# Reshaping a nanobody against a cyclophilin-like domain-containing protein

The target is a cyclophilin-like domain-containing protein from Hexamita inflata, possibly just one domain of it. The site combines strands near its N-terminus with a loop rich in methionine and aromatic residues.

Target sequence: MSIHIYSNKNDYLVAELLSVADKTANIQIHNIDQSLEARSVPIEELIPLCSGKDALPKGTKVLAMWFDDQSAMYCINYYEAELVYDYNPGASFSVQLKFGQANKNQIVDVRTVALM

Starting nanobody (VHH): QVQLQESGGGLVQAGGSLRLSCAASGRTDSIIVMGWFRKAPGKEREFVAAINYLVDKIYYADSVKGRFAFSRDNAKNTVYLQMNSLKPEDTAVYYCVAQALEDYGSGSPIIKTYWGQGTQVTVSS

The predicted pose of the binder on its target:
Amino acid sequence: MSIHIYSNKNDYLVAELLSVADKTANIQIHNIDQSLEARSVPIEELIPLCSGKDALPKGTKVLAMWFDDQSAMYCINYYEAELVYDYNPGASFSVQLKFGQANKNQIVDVRTVALM
Amino acid sequence: QVQLQESGGGLVQAGGSLRLSCAASGRTDSIIVMGWFRKAPGKEREFVAAINYLVDKIYYADSVKGRFAFSRDNAKNTVYLQMNSLKPEDTAVYYCVAQALEDYGSGSPIIKTYWGQGTQVTVSS
Repeated sequence: MSIHIYSNKNDYLVAELLSVADKTANIQIHNIDQSLEARSVPIEELIPLCSGKDALPKGTKVLAMWFDDQSAMYCINYYEAELVYDYNPGASFSVQLKFGQANKNQIVDVRTVALM
Repeated sequence: QVQLQESGGGLVQAGGSLRLSCAASGRTDSIIVMGWFRKAPGKEREFVAAINYLVDKIYYADSVKGRFAFSRDNAKNTVYLQMNSLKPEDTAVYYCVAQALEDYGSGSPIIKTYWGQGTQVTVSS
């Protein structure tokens, strides 16, 4: 069972991949209100999380969890970001990300991001 | 799963102090944020203080900076809120909160948010 990101036009949501038959994925979507929603979607609509085993160059576009320092909480949904420095596999999984209009970069584990 | 147990609330006169505690149990190694929110009658729940463990940084709401001090005891999986120079507007139910990165066996974590039951803090004039 693996975690993917599903786009529903307004949000990038965490989706648990339950099963695959042909090109159809049965998923459980984690909604913003934390409710769970089962859905069947084409497999190509899902974006897998990174394994952390591949190098990623500076500027790579990703989806990542965002920390709101006004409420001191991570948002449930994912946001667009990009790598500020090259990521090279090794002893650390840390990546520094720039989120859209945000004033400061954030550090996350590369295995929690998805490549766009 | 994470369970949160708050303690330390009560009645105190303005200018006084209280110390809140929140002990976490269960899958505590998955906790990435831990802290406090409060809810006063007629007001929205508001952030008070928390730590983001991924970046090892403590955050405070502007309304409590300099009066409240957040601390932790990692060996006990416990956070504390020392509340000094209390004002009547600090009256609220204080909730411990934790966010955990939960693994479904895939190695790809999901954020889950856990709330305590709340502890009443009442500051009299």

Every structure and outcome here is computed, and none is measured. Numbering runs sequentially along each chain, without an antibody scheme. Residues belong to the binder unless marked as the target's.

Initially, CDR1, CDR2, part of CDR3 and framework residues F37 and F47 surround the target loop from M65 to Y74. The middle of CDR3 reaches the area around target I3. Each candidate is made from the current lead, the best design so far, and compared with it.

## L101->K/Y104->E/I111->F

Does L101->K/Y104->E/I111->F give better affinity than the starting design has?

Prediction: No, far poorer affinity. In the starting CDR3, L101 grazes target M65, Y104 rests against target I3, E16 and H30, and I111 meets target M65 and Y74. The candidate cannot be placed reliably. Putting charges against partly nonpolar surfaces may be costly, but no single change can be blamed.

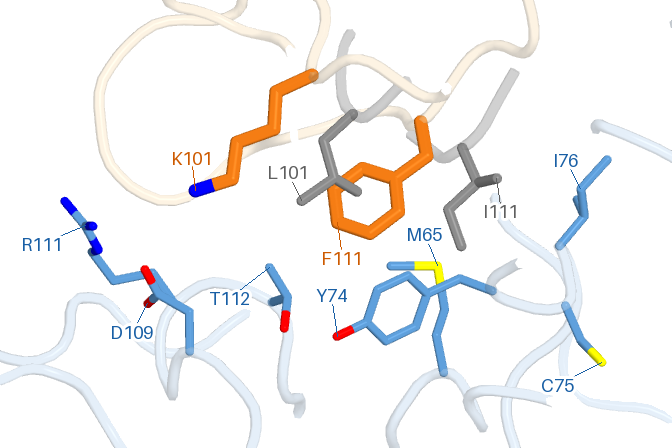
I111->F and L101->K near target M65, Y74 and D109, with old side chains gray, new ones orange and target residues blue. The close-ups each come from a single predicted structure, whose polar contacts are dashed; the text counts only contacts that most of the models share.

## G107->E

What is the binding consequence of G107->E?

Prediction: Essentially unaltered binding. G107 in CDR3 has no steady contact, whereas glutamate forms a salt bridge with target K53. The cost of shedding water or losing glycine's flexibility may offset the attraction. The change is not kept.

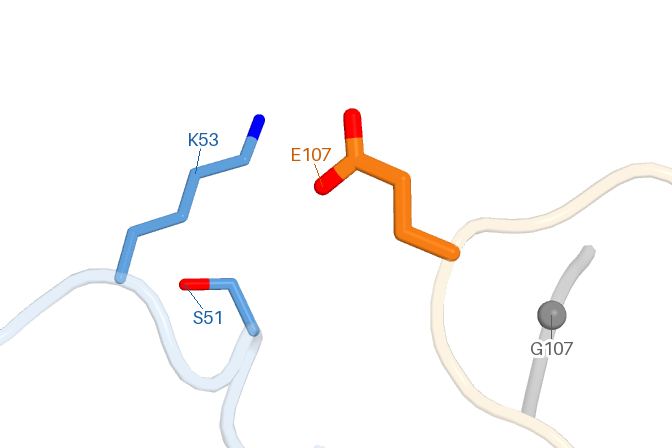
G107->E beside target S51 and K53.

## V33->D/Q99->L/I111->W

True or false: V33->D/Q99->L/I111->W changes binding very little?

Prediction: False; binding deteriorates sharply. All three original residues touch target Y74, and Q99 hydrogen-bonds to its backbone. Leucine's side chain cannot make that bond, aspartate brings charge beside a ring, and tryptophan needs more room. Any of these could contribute, but the candidate has no dependable pose to inspect.

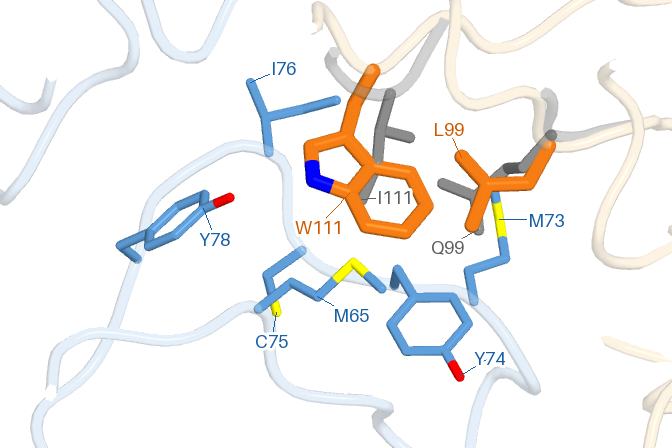
I111->W and Q99->L overlaid on the earlier design's pose, near target M65, M73 and Y74.

## Q99->Y/I110->Y

How does Q99->Y/I110->Y compare with the current lead in affinity?

Prediction: It falls far short. In the lead, Q99 lies against target M73 and Y74, and I110 against target I3, V14 and H30. No convincing bound arrangement emerges with the two tyrosines, perhaps because one or both rings are too large for these CDR3 positions.

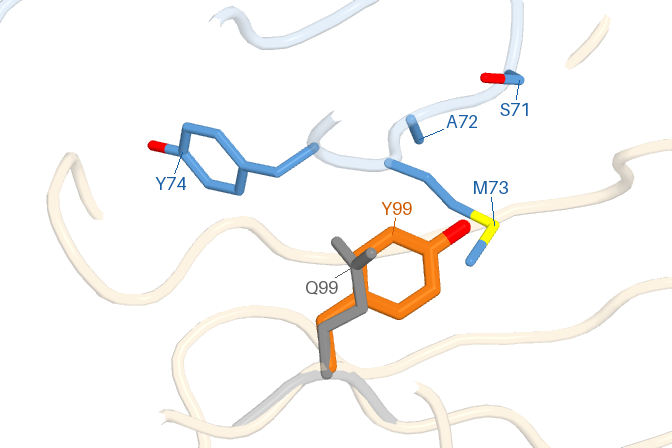
Q99->Y overlaid on the earlier design's pose, near target M73 and Y74.

## V33->A

Does V33->A compromise binding?

Prediction: Yes, binding is compromised. V33 in CDR1 leans on target Y74, while alanine only brushes target F67. Framework F37 also loses contact with target S71. Valine's branched side chain probably fills space that a lone methyl leaves empty.

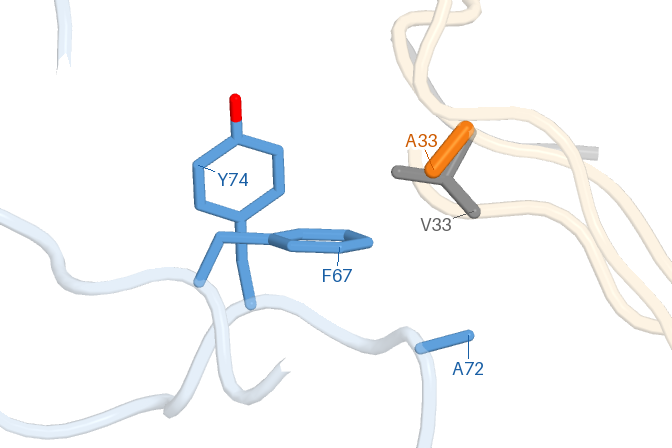
V33->A among target F67, A72 and Y74.

## A50->Y

If I introduce A50->Y, does binding go down?

Prediction: Yes, it drops steeply. A50 in CDR2 makes only light contact with target A72, yet with tyrosine the complex cannot be modelled with confidence. A lightly touching alanine may mark a spot with no room for a large side chain.

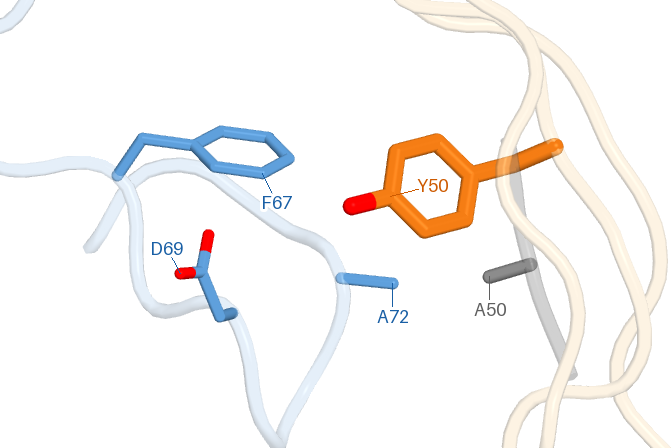
A50->Y near target F67, D69 and A72.

## Y59->T

Does Y59->T give better affinity than the current lead has?

Prediction: No, poorer affinity. The Y59 ring in CDR2 spans target F67, D69 and A72, while threonine just reaches the latter two. New contacts of V55 with target I107 and P109 with target R111 apparently do not make up for the ring.

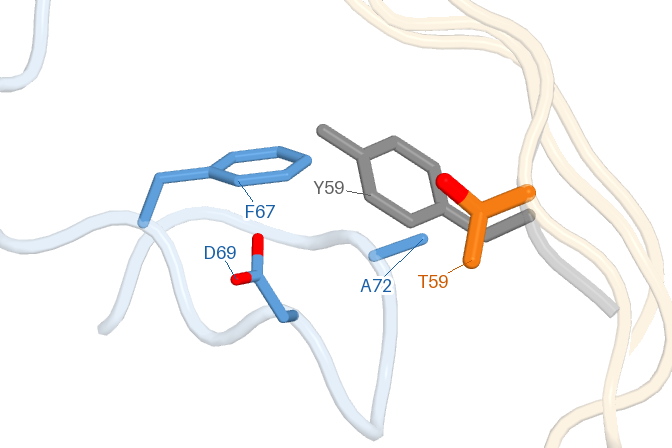
Y59->T facing target F67, D69 and A72.

## Y59->I/L101->Q/I110->W

What does Y59->I/L101->Q/I110->W do to binding?

Prediction: Greatly reduced binding. I59 keeps target F67 and A72 but loses D69. Q101 trades a faint contact with target M65 for faint ones with D109 and T112. W110 keeps target V14 and H30 but loses I3. The hydrogen bond from N52 to target Y74 also disappears, suggesting a disturbance beyond the changed positions.

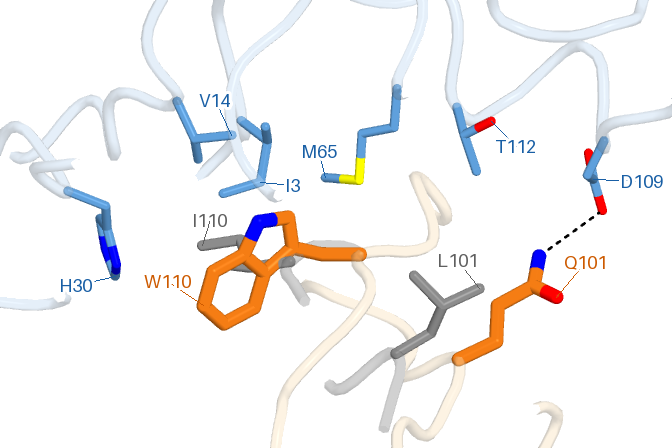
I110->W and L101->Q with target I3, V14, H30, D109 and T112.

## S108->N/P109->V

True or false: S108->N/P109->V makes little difference to binding?

Prediction: False; binding improves, and this candidate becomes the current lead. S108 touches target I3 and L49, whereas asparagine gives up L49 and hydrogen-bonds to the I3 backbone. Valine sits against target R111 and T112, which proline only skims. Elsewhere, L101 gains target D109 and V55 gains target I107, though some contacts lapse. The pair may seat CDR3 better, but their contributions cannot be separated.

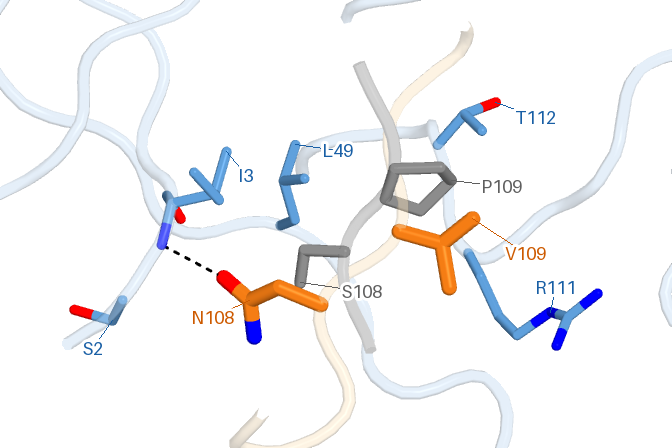
S108->N and P109->V with target I3, L49, R111 and T112.

## L54->E

How does the affinity of L54->E compare with the current lead's?

Prediction: It matches closely, and the lead stays. L54 in CDR2 contacts target V108, while glutamate merely grazes target Y74. V55 loses target I107 as I110 regains target V14. This leucine's contact seems dispensable.

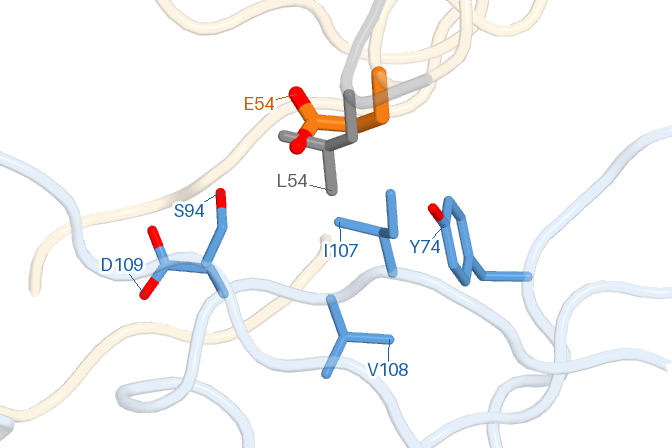
L54->E near target Y74, I107 and V108.

## I111->L

Does I111->L compromise binding?

Prediction: It doesn't; it strengthens it, and the change is carried forward. Isoleucine touches target M65, Y74 and T112, while leucine keeps only M65. Meanwhile L101 gains target T112 and Y104 gains target M1 and S2, though F47 loses target Q70 and T113 loses target M73. Branching farther from the backbone may let the rest of CDR3 settle more comfortably.

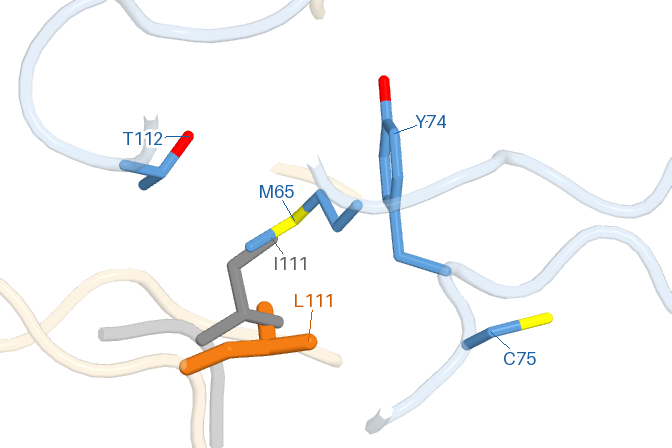
I111->L beside target M65, Y74 and T112.

## N52->D/Y59->D/V97->F

If I introduce N52->D/Y59->D/V97->F, does binding go down?

Prediction: Yes, it drops a long way. D52 retains the hydrogen bond to target Y74, and F97 touches target M73 as valine does. D59, however, gives up the tyrosine's contacts and puts a negative charge near target D69. Repulsion and lost packing are plausible causes, though neither is isolated.

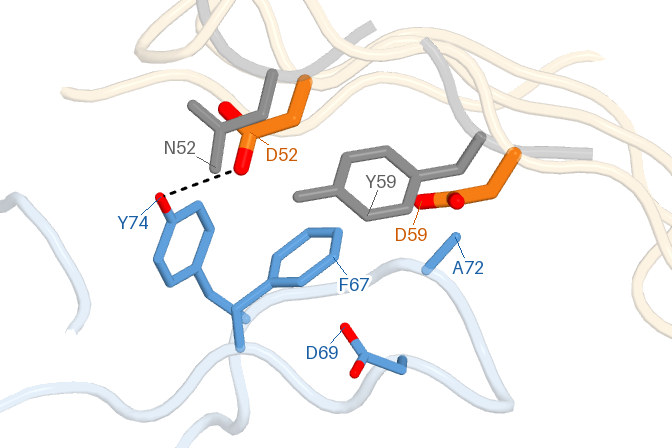
N52->D and Y59->D with target F67, D69, A72 and Y74.

## M34->V/V55->T/G107->E

Does M34->V/V55->T/G107->E give better affinity than the current lead has?

Prediction: Yes, better affinity, and all three changes are kept. Position 34 in CDR1 has no steady target contact either way, and T55 touches target I107 as valine does. E107 replaces glancing contacts with target S51 and R111 with a salt bridge to target K53. That bridge brings no clear gain in the starting design, so the benefit may depend on the revised CDR3 or come from the other two changes.

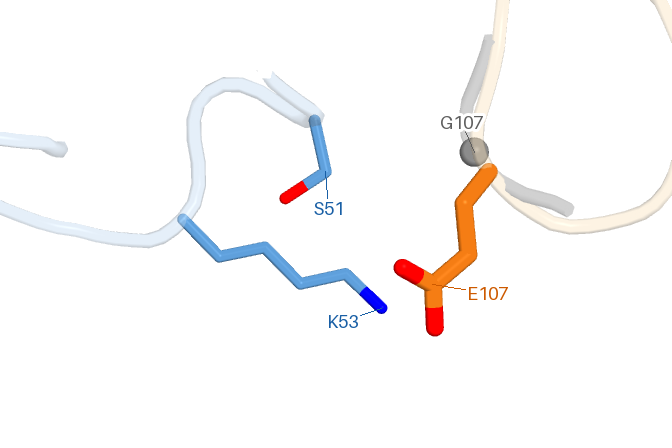
G107->E with target S51 and K53.

## V97->M

What is the binding consequence of V97->M?

Prediction: Binding is about the same, so valine stays. At the base of CDR3, methionine turns a marginal contact with target M73 into a fuller one. The cost of ordering a flexible side chain may cancel the gain.

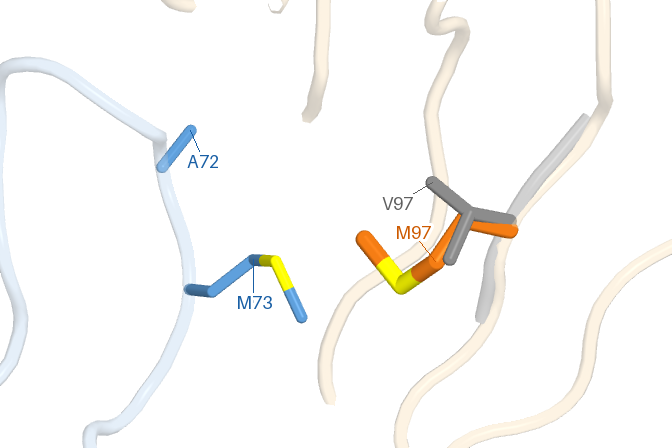
V97->M near target A72 and M73.

## N52->G/L101->F

True or false: N52->G/L101->F changes binding very little?

Prediction: False; binding deteriorates severely. Glycine loses both N52's contact with target F67 and its hydrogen bond to target Y74. F101 meets target D109 and T112, as leucine does, while T55 loses target I107. Removing asparagine looks the likelier cause, although the larger ring may contribute.

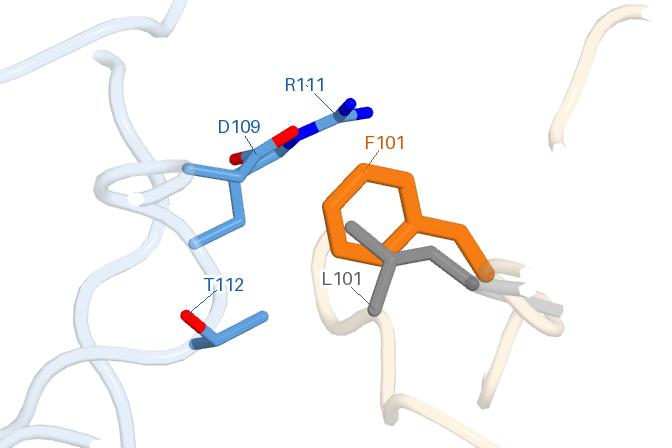
L101->F beside target D109, R111 and T112.

## Y59->P

How does Y59->P compare with the current lead in affinity?

Prediction: It falls short. Proline scarcely reaches target F67 and A72 and misses D69, all of which tyrosine covers. As with threonine, the side chain seems too short for this surface, and proline may also strain the backbone.

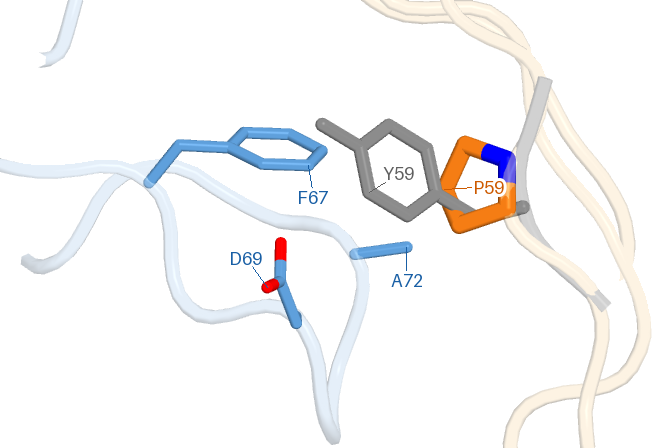
Y59->P facing target F67, D69 and A72.

## Q99->K

Does Q99->K compromise binding?

Prediction: Yes, binding is compromised. Glutamine fits against target M73 and Y74 and hydrogen-bonds to the latter's backbone. Lysine retains only a slight touch on target M73. A neutral amide, able to donate and accept hydrogen bonds, appears to suit this spot better than a charged amine.

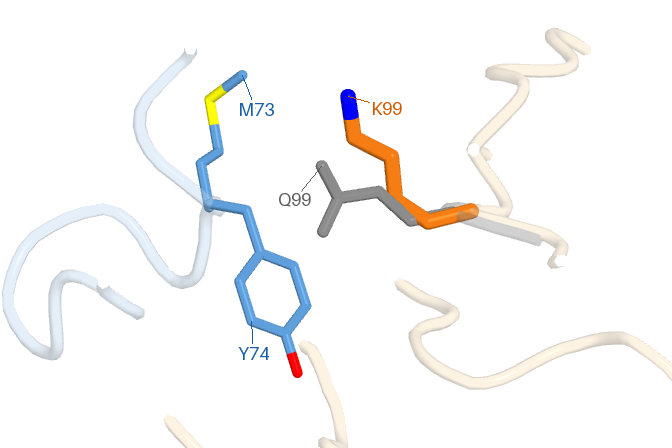
Q99->K beside target M73 and Y74.

## L54->F/Y104->G

If I introduce L54->F/Y104->G, does binding go down?

Prediction: Yes, it drops sharply. F54 keeps target I107 and V108 and adds target Y74. Y104 covers target M1, S2, I3 and E16 and hydrogen-bonds to that glutamate, whereas glycine leaves only faint contacts and no such bond. Losing the tyrosine probably outweighs the gains, though neither change is tried alone.

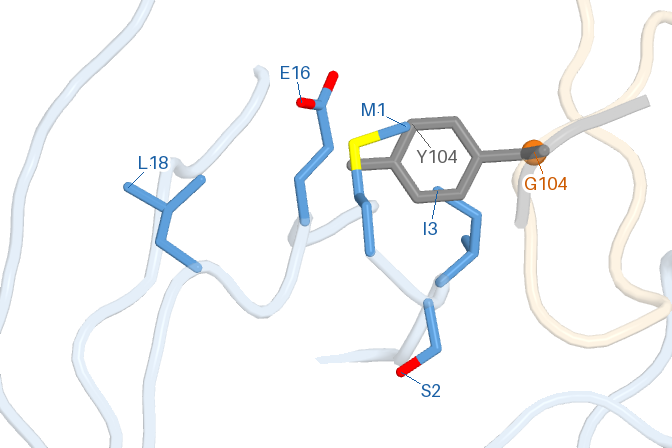
Y104->G with target M1, S2, I3, E16 and L18.

## The resulting design

The best design carries M34->V/V55->T/G107->E/S108->N/P109->V/I111->L. It is predicted to bind far better than the start, with a confidently modelled interface.

Final sequence: QVQLQESGGGLVQAGGSLRLSCAASGRTDSIIVVGWFRKAPGKEREFVAAINYLTDKIYYADSVKGRFAFSRDNAKNTVYLQMNSLKPEDTAVYYCVAQALEDYGSENVILKTYWGQGTQVTVSS

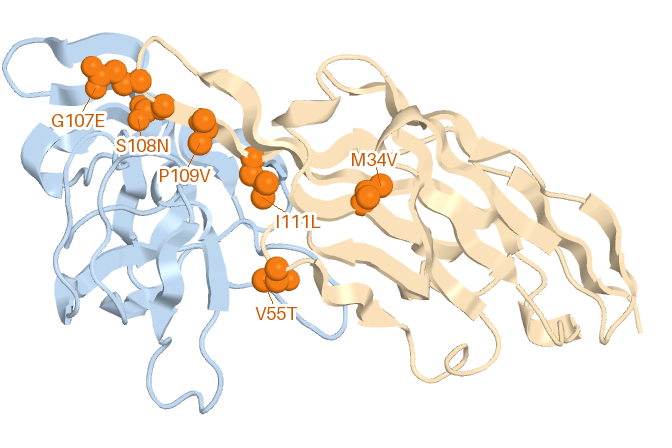
The final complex, with the target pale blue, the binder pale orange and side chains that differ from the start as orange spheres.

## What does this target want from a binder?

Around the target's M65 to Y74 loop, the predictions favor valine at 33, a small residue at 50, a broad tyrosine ring at 59 and a glutamine at 99 that bonds to the target backbone. Single changes support each of these. N52, bonded to target Y74, also looks worth keeping, on evidence from combined changes.

Along CDR3, they favor leucine over isoleucine at 111, against target M65, and the N108/V109 pair, which reaches the target's I3 backbone and R111. Y104 and I110 appear to anchor the area around target I3, though neither is changed alone. E107, opposite target K53, is favored together with V34 and T55. Positions 54 and 97 show some tolerance.

The predictions argue against bulk at 50, smaller side chains at 33 or 59 and lysine at 99. Less directly, they discourage an acid near target D69 and removal of the side chain at 52 or 104. An extra contact alone does not ensure better predicted binding.